The starting design is a 92-residue helical minibinder that sits against an MmcQ/YjbR family DNA-binding protein from Bacteroidota, mainly through its third helix. All structures and binding outcomes described here are predicted, and none is measured.

Target sequence: MNIEQLRDICLSFPGVTEDVKWKDNLCFLVANKIFLMVGLDVSPTPGSFKVPQVDFNEVASMDGLQQAPYLARGQWIRTDNVENLSEEEWIHYAKQSYELIRSKLTKKLQRELEEMQ

Starting design: SLEELMREARARAAELREKLKEPVDSPETVRELLEAARRFLEVLEKVFLKDRSVKPVFMELHIYYQAPDPDDPEEMATFREIARDAVEAILQ

Predicted starting complex, target first:
Amino acid sequence: MNIEQLRDICLSFPGVTEDVKWKDNLCFLVANKIFLMVGLDVSPTPGSFKVPQVDFNEVASMDGLQQAPYLARGQWIRTDNVENLSEEEWIHYAKQSYELIRSKLTKKLQRELEEMQ
Amino acid sequence: SLEELMREARARAAELREKLKEPVDSPETVRELLEAARRFLEVLEKVFLKDRSVKPVFMELHIYYQAPDPDDPEEMATFREIARDAVEAILQ
Repeated sequence: MNIEQLRDICLSFPGVTEDVKWKDNLCFLVANKIFLMVGLDVSPTPGSFKVPQVDFNEVASMDGLQQAPYLARGQWIRTDNVENLSEEEWIHYAKQSYELIRSKLTKKLQRELEEMQ
Repeated sequence: SLEELMREARARAAELREKLKEPVDSPETVRELLEAARRFLEVLEKVFLKDRSVKPVFMELHIYYQAPDPDDPEEMATFREIARDAVEAILQ
């Protein structure tokens, strides 16, 4: 998986936008809330995403995955190289992170996003 | 200027510190707390663009602030702990 393929996955979800934040992070957002980030300032390209609290310790112990620095209390996971995960794994994690963020939005916003589907 | 941004960041941190002393027991106190956090984050982001040493403080609060459920006591408690740590880092 490369950045272009991951970008295509994330932008396929309803209401997703992308923005380069802080000069060096490509962020994918729903309702202006970040659900997945990739670093642009290092090689290989790292990525970070949110997981359910119940899964956090297990996912953080998997090969090529770790707690995201500074973000463990929010259950964010980091991979040091987006190529460490398959396309199928990225579809799963990106969709899961998107849905975790989407589920905390107001009911009005959630309905608007459903209408885009 | 970074000096002006840091003075403003300390002012917003002090305001957030005052809101963090209040119990979170009504929708209005939650709203006021989150607004104080929003104002602090706005300035802290500008500081981060000029001084990367605040990255740990900025990133944790910024990412967590976007998602706390005000009706979930555990998420609000975690948010308040993160916000308190960020305030202390800026004011010390």

Binder E45, F48 and L49 of helix 2 join R52, F58, M59 and H62 of helix 3 around target W22, a loop tryptophan. Helix 3 also meets target Y70, a hydrophobic patch formed by M37, L71 and W76, and the strand bearing K33 and I34. Binder E60, E81 and D85 form salt bridges with target R73, and binder E75 pairs with target K104.

The starting design serves as the initial reference. Each variant is built on and compared with the current reference, and replaces it only if predicted to bind better.

P56A replaces a helix 3 proline that rests on target Y70. Predicted binding is greatly reduced. Alanine still touches Y70, but binder E45, L49 and R52 lose interactions with target W22, while binder D72 gains a salt bridge to target K104. The rigid proline may help set the local helix geometry as well as fit the tyrosine ring.

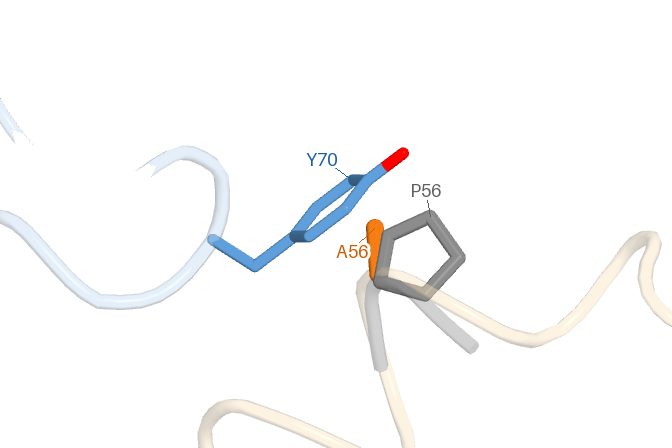
P56A beside target Y70, with the old side chain in gray, the new one in orange and target residues in blue. Throughout, dashed lines are the polar contacts of just the one model drawn; the text goes by what most predictions agree on, which may be fewer bonds.

F48W enlarges a helix 2 aromatic residue lying against target W22. The mutation is predicted to destabilize the complex severely. W48 keeps the contact, but binder E45 and L49 lose theirs with W22, and binder R52 comes near the like-charged target K23. The double ring probably crowds the site.

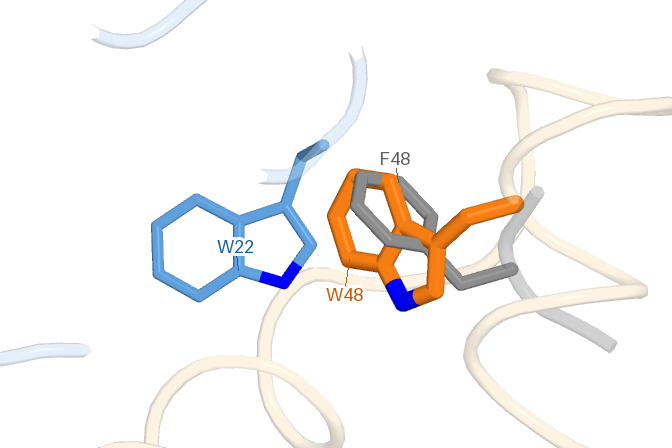
F48W with target W22.

Q66E and D69E are introduced together. Binder Q66 packs against target K33 and I34 and hydrogen-bonds with both, while the loop residue D69 grazes target K104. This variant is predicted to bind worse. E66 only brushes K33, and E69 lies against target T106. Binder E45 and L49 again leave target W22, although binder K55 gains a salt bridge to target D24. Glutamate lacks the side-chain donor that glutamine can offer a backbone carbonyl, a plausible cause, but the two mutations are not separated here.

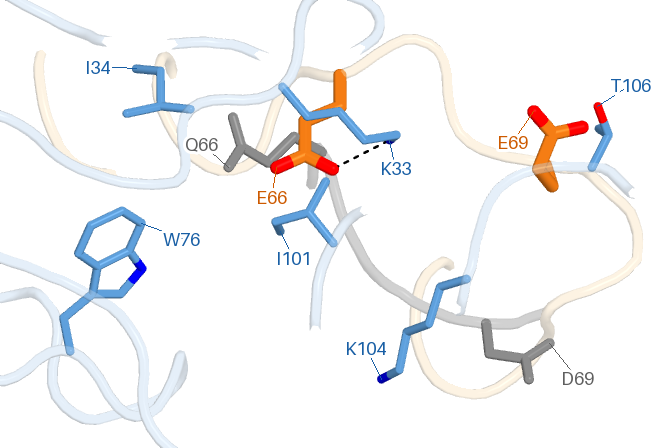
Q66E and D69E with target K33, I34, W76, I101, K104 and T106.

The next variant combines F48V, at the contact with target W22, and D85Y, at a helix 4 salt bridge to target R73. Predicted binding is much weaker. Both new side chains barely reach their partners, and a new salt bridge from binder K55 to target D24 does not compensate. Lost aromatic packing, lost charge pairing or both could be responsible.

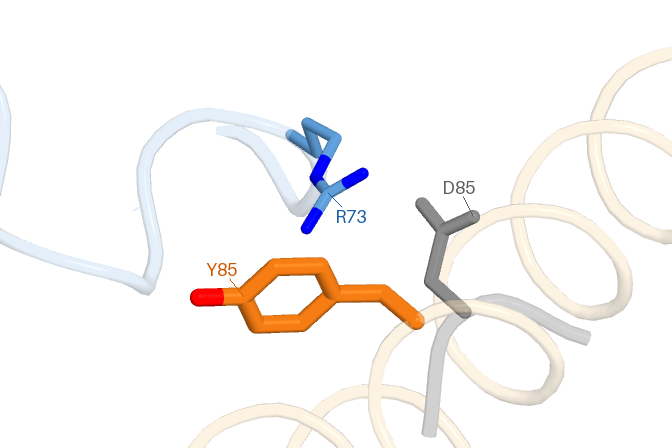
D85Y with target R73.

E74A removes a helix 4 charge that has no persistent contact with the target. Predicted binding is improved, and the variant becomes the reference. A74 makes no steady contact either, so the interface offers no explanation. Alanine may favor the helix or ease repulsion among nearby acidic residues of the binder.

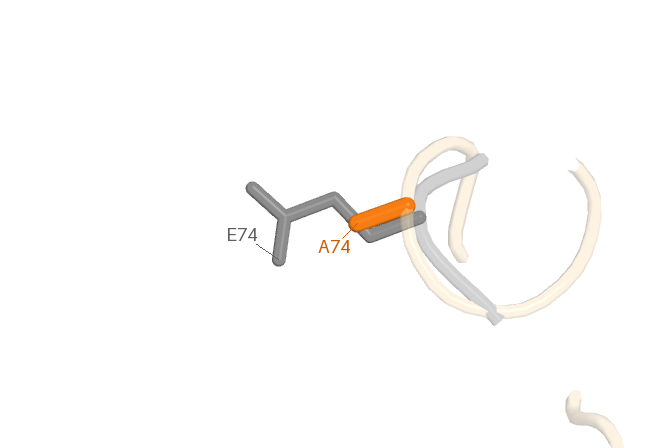
E74A, with no target residue close enough to be drawn.

H62Y exchanges a helix 3 histidine that packs against target W22. The change is computed to be favorable and is carried forward alongside E74A. Y62 keeps the same partner, and its larger, less polar ring probably covers the tryptophan better.

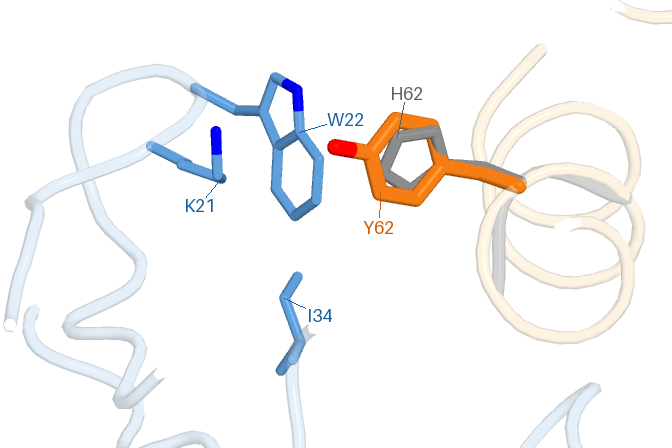
H62Y with target K21, W22 and I34.

K55R alters a helix 3 lysine lying on target Y70. Predicted binding is essentially unchanged, and the reference keeps lysine. R55 still lies on Y70 and forms a salt bridge with target D24, but binder R52 loses its own bridge to that aspartate. One charge pair appears simply to replace another.

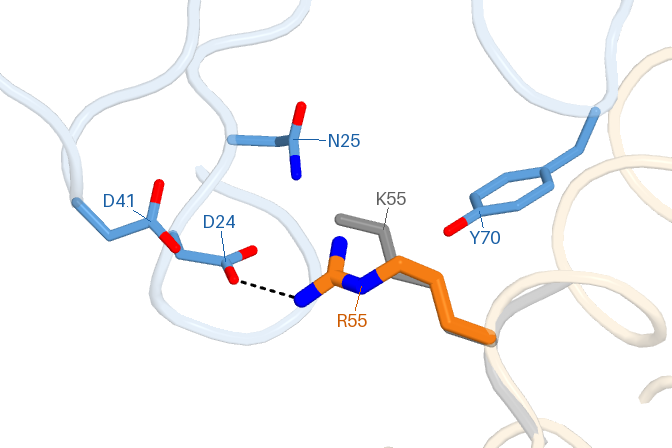
K55R with target D24, N25, D41 and Y70.

I82T places a smaller, polar residue where helix 4 packs against target R73. This is computed to be highly unfavorable. T82 hydrogen-bonds to the arginine in place of the packing contact. Elsewhere, binder I63 loses target M37 and binder Y62 gains target I34. An arginine has a nonpolar stem, and covering it may be worth more here than a hydrogen bond.

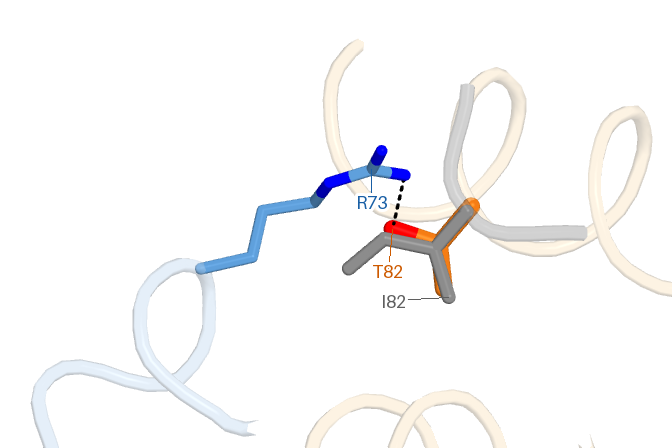
I82T with target R73.

D69A trims the loop aspartate that only skims target K104. The variant is predicted to bind about as well as the reference and is not retained. A69 has no lasting target contact, so the aspartate seems dispensable. This points, indirectly, to Q66E as the likelier liability in the earlier pair.

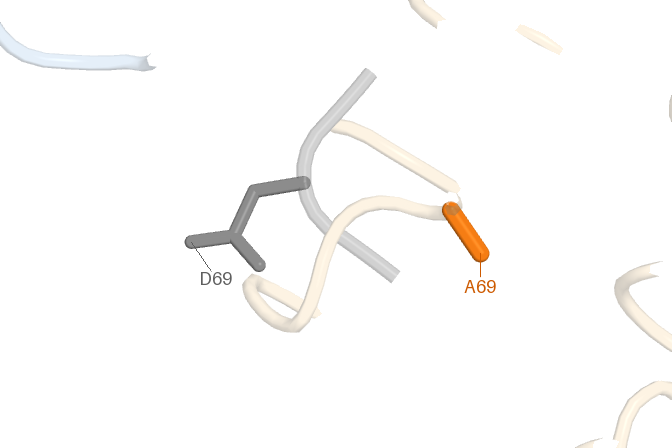
D69A, with the old binder laid onto the new pose and no target residue close enough to be drawn.

E81L replaces a helix 4 glutamate that bridges to target R73 in the starting design but hardly reaches it in the current reference. Predicted binding stays about level, and E81 remains. Leucine makes equally marginal contact, consistent with a peripheral position.

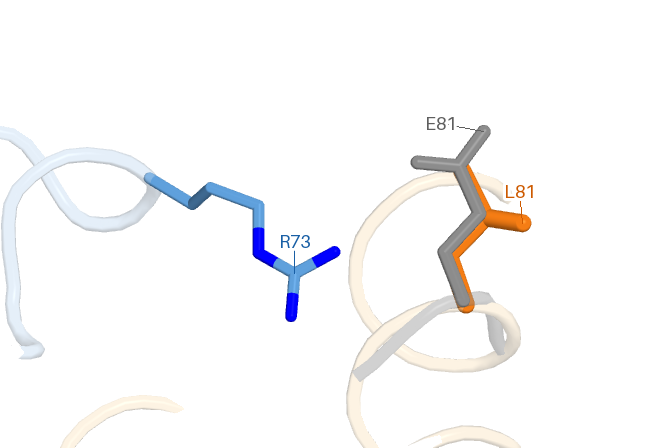
E81L with target R73.

P56L puts a larger hydrophobic side chain in place of the proline on target Y70. The variant is predicted to bind far worse. Leucine still packs against Y70, so the contacts alone do not explain the loss. Since both a small and a large replacement fare poorly, the shape or backbone constraint of proline is probably what matters.

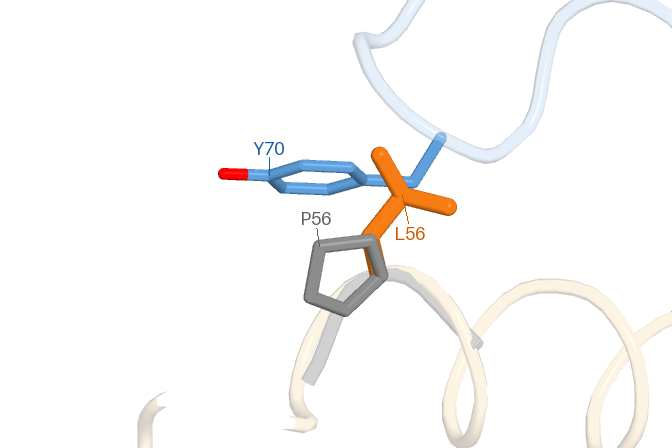
P56L with target Y70.

P68M, in the loop after helix 3, is paired with R80Q in helix 4. Neither original residue makes steady contact with the target. Together they are predicted to stabilize the complex, and both join E74A and H62Y in the reference. M68 just reaches target K104, Q80 stays out of contact, and binder M59 loses its packing on target M37. These shifts do not account for the gain, which cannot be assigned to either mutation alone.

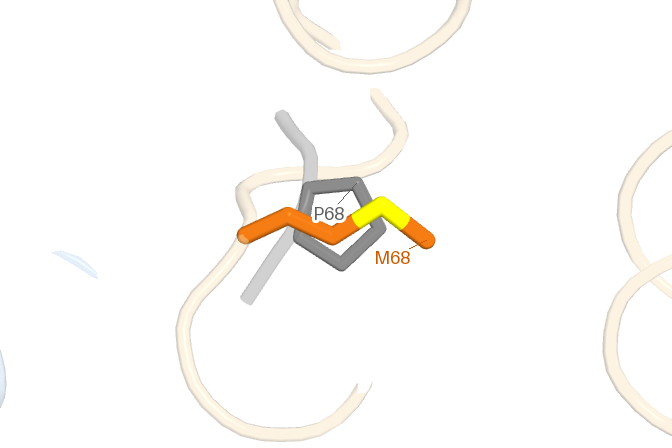
P68M, with no target residue close enough to be drawn.

I82Y substitutes an aromatic ring for the isoleucine against target R73. Predicted binding is sharply reduced. Y82 packs on the arginine and hydrogen-bonds to both its side chain and its backbone, so a shortage of contacts is not the explanation. Taken with I82T, the result suggests a need for a nonpolar side chain of about isoleucine's size, with tyrosine perhaps too bulky.

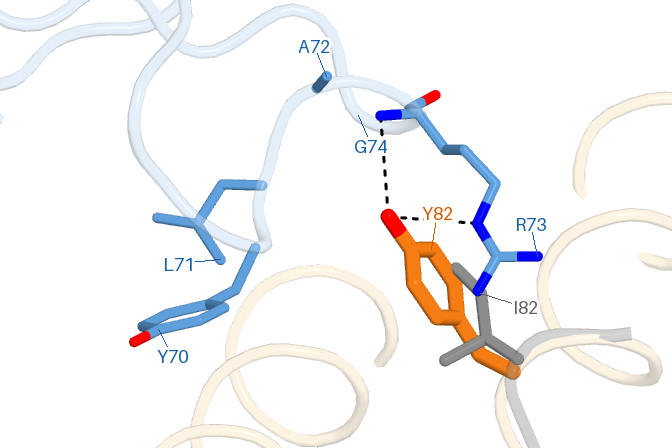
I82Y with target Y70, L71, A72, R73 and G74.

M59V shortens a helix 3 methionine that lies against target W22. The mutation is predicted to destabilize the complex substantially. V59 still touches W22, while binder L49 loses a contact with target K23. Valine probably fills less space than the long, flexible methionine, and its branching near the backbone is less suited to a helix.

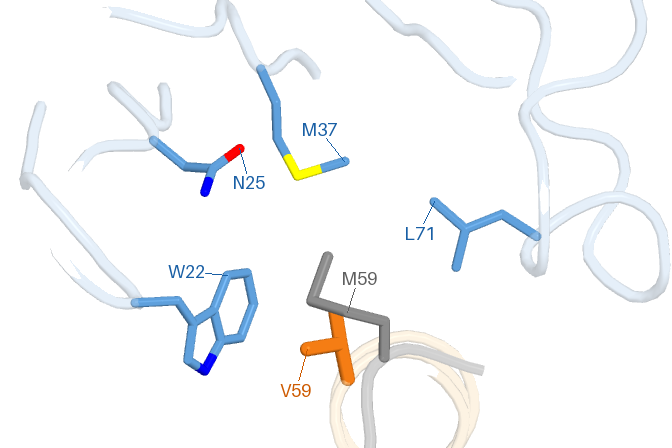
M59V with target W22, N25, M37 and L71.

Y62F and I63L change adjacent helix 3 residues, the first packed on target W22 and the second on target M37, L71 and W76. Predicted binding is little changed, and neither mutation is kept. Both residues retain their partners, and L63 adds target I34. Binder M59 regains target M37, while binder E60 loses its packing on target Y70. Unless the effects cancel, the hydroxyl at position 62 and the exact branching at 63 seem unimportant.

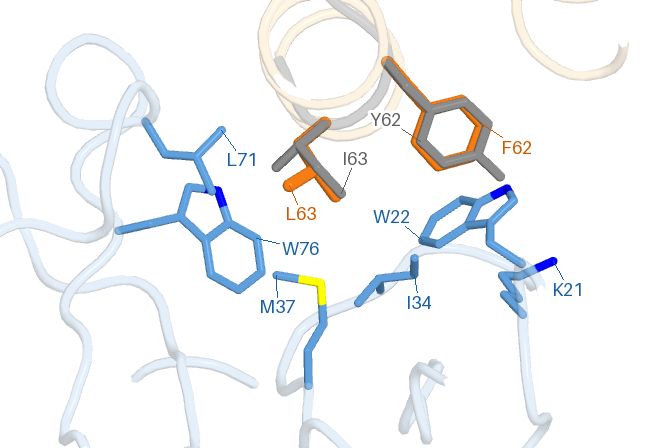
Y62F and I63L with target K21, W22, I34, M37, L71 and W76.

F48Y adds a hydroxyl to the phenylalanine beside target W22. The change is computed to be roughly neutral, so F48 stays. Y48 preserves the packing. Set against the tryptophan and valine variants, this suggests that a single six-membered ring fits the space, although valine is seen only together with D85Y.

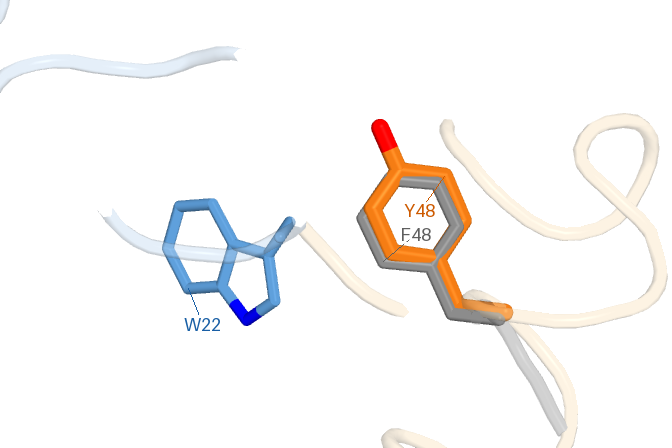
F48Y with target W22.

A67Q lengthens a helix 3 alanine that lightly touches target I101 and K104. Predicted binding is comparable to that of the reference, which keeps alanine. Q67 packs against target K50 and G74 and hydrogen-bonds to the G74 backbone and to W76, and binder M59 recovers target M37. The cost of immobilizing and desolvating a polar side chain may offset these additions.

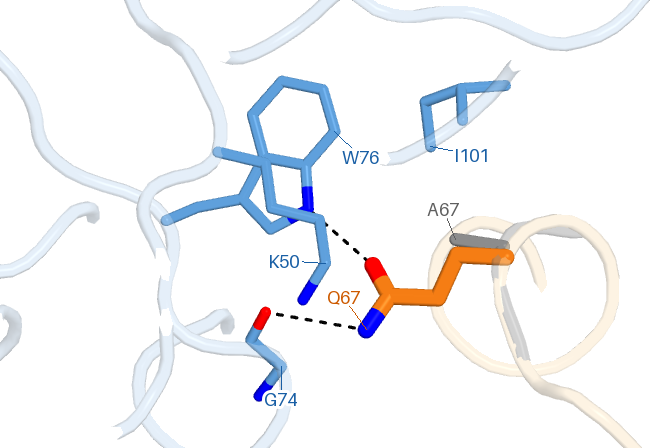
A67Q with target K50, G74, W76 and I101.

The best design overall carries H62Y, P68M, E74A and R80Q. Its interface is modelled with confidence, and it is predicted to bind far better than the starting design.

Final design: SLEELMREARARAAELREKLKEPVDSPETVRELLEAARRFLEVLEKVFLKDRSVKPVFMELYIYYQAMDPDDPAEMATFQEIARDAVEAILQ

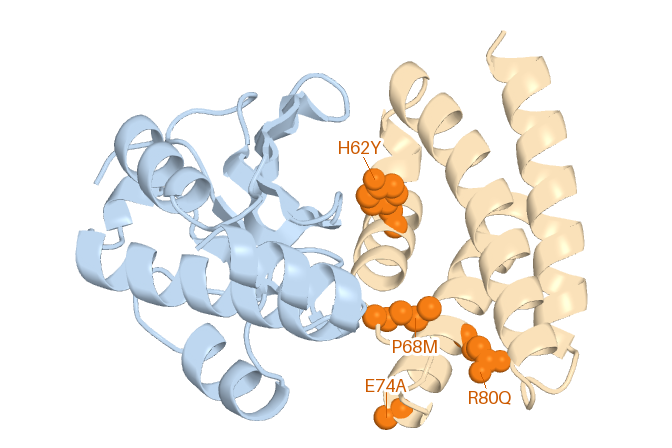
The whole final complex, with the target in pale blue, the binder in pale orange and side chains that differ from the start as orange spheres.

The predictions favor a binder that closely surrounds target W22, with phenylalanine or tyrosine at binder position 48, methionine at 59 and tyrosine, or probably phenylalanine, at 62. Binder E45, L49, R52 and F58 complete that enclosure. They also favor proline at 56 against target Y70, isoleucine or probably leucine at 63 on the M37, L71 and W76 patch, and isoleucine at 82 against target R73. Glutamine at 66, bonded to the target strand, and aspartate at 85, paired with R73, appear worth keeping, though the evidence for each comes from a double mutant.

Binder positions 55, 67, 69 and 81 tolerate the single substitutions tried, and mutations outside the main contacts can improve predicted binding. The predictions disfavor tryptophan at 48, valine at 59, alanine or leucine at 56, and threonine or tyrosine at 82. Extra hydrogen bonds or salt bridges bring no computed gain in these variants, which suggests that this target rewards well-fitted packing above additional polar contacts.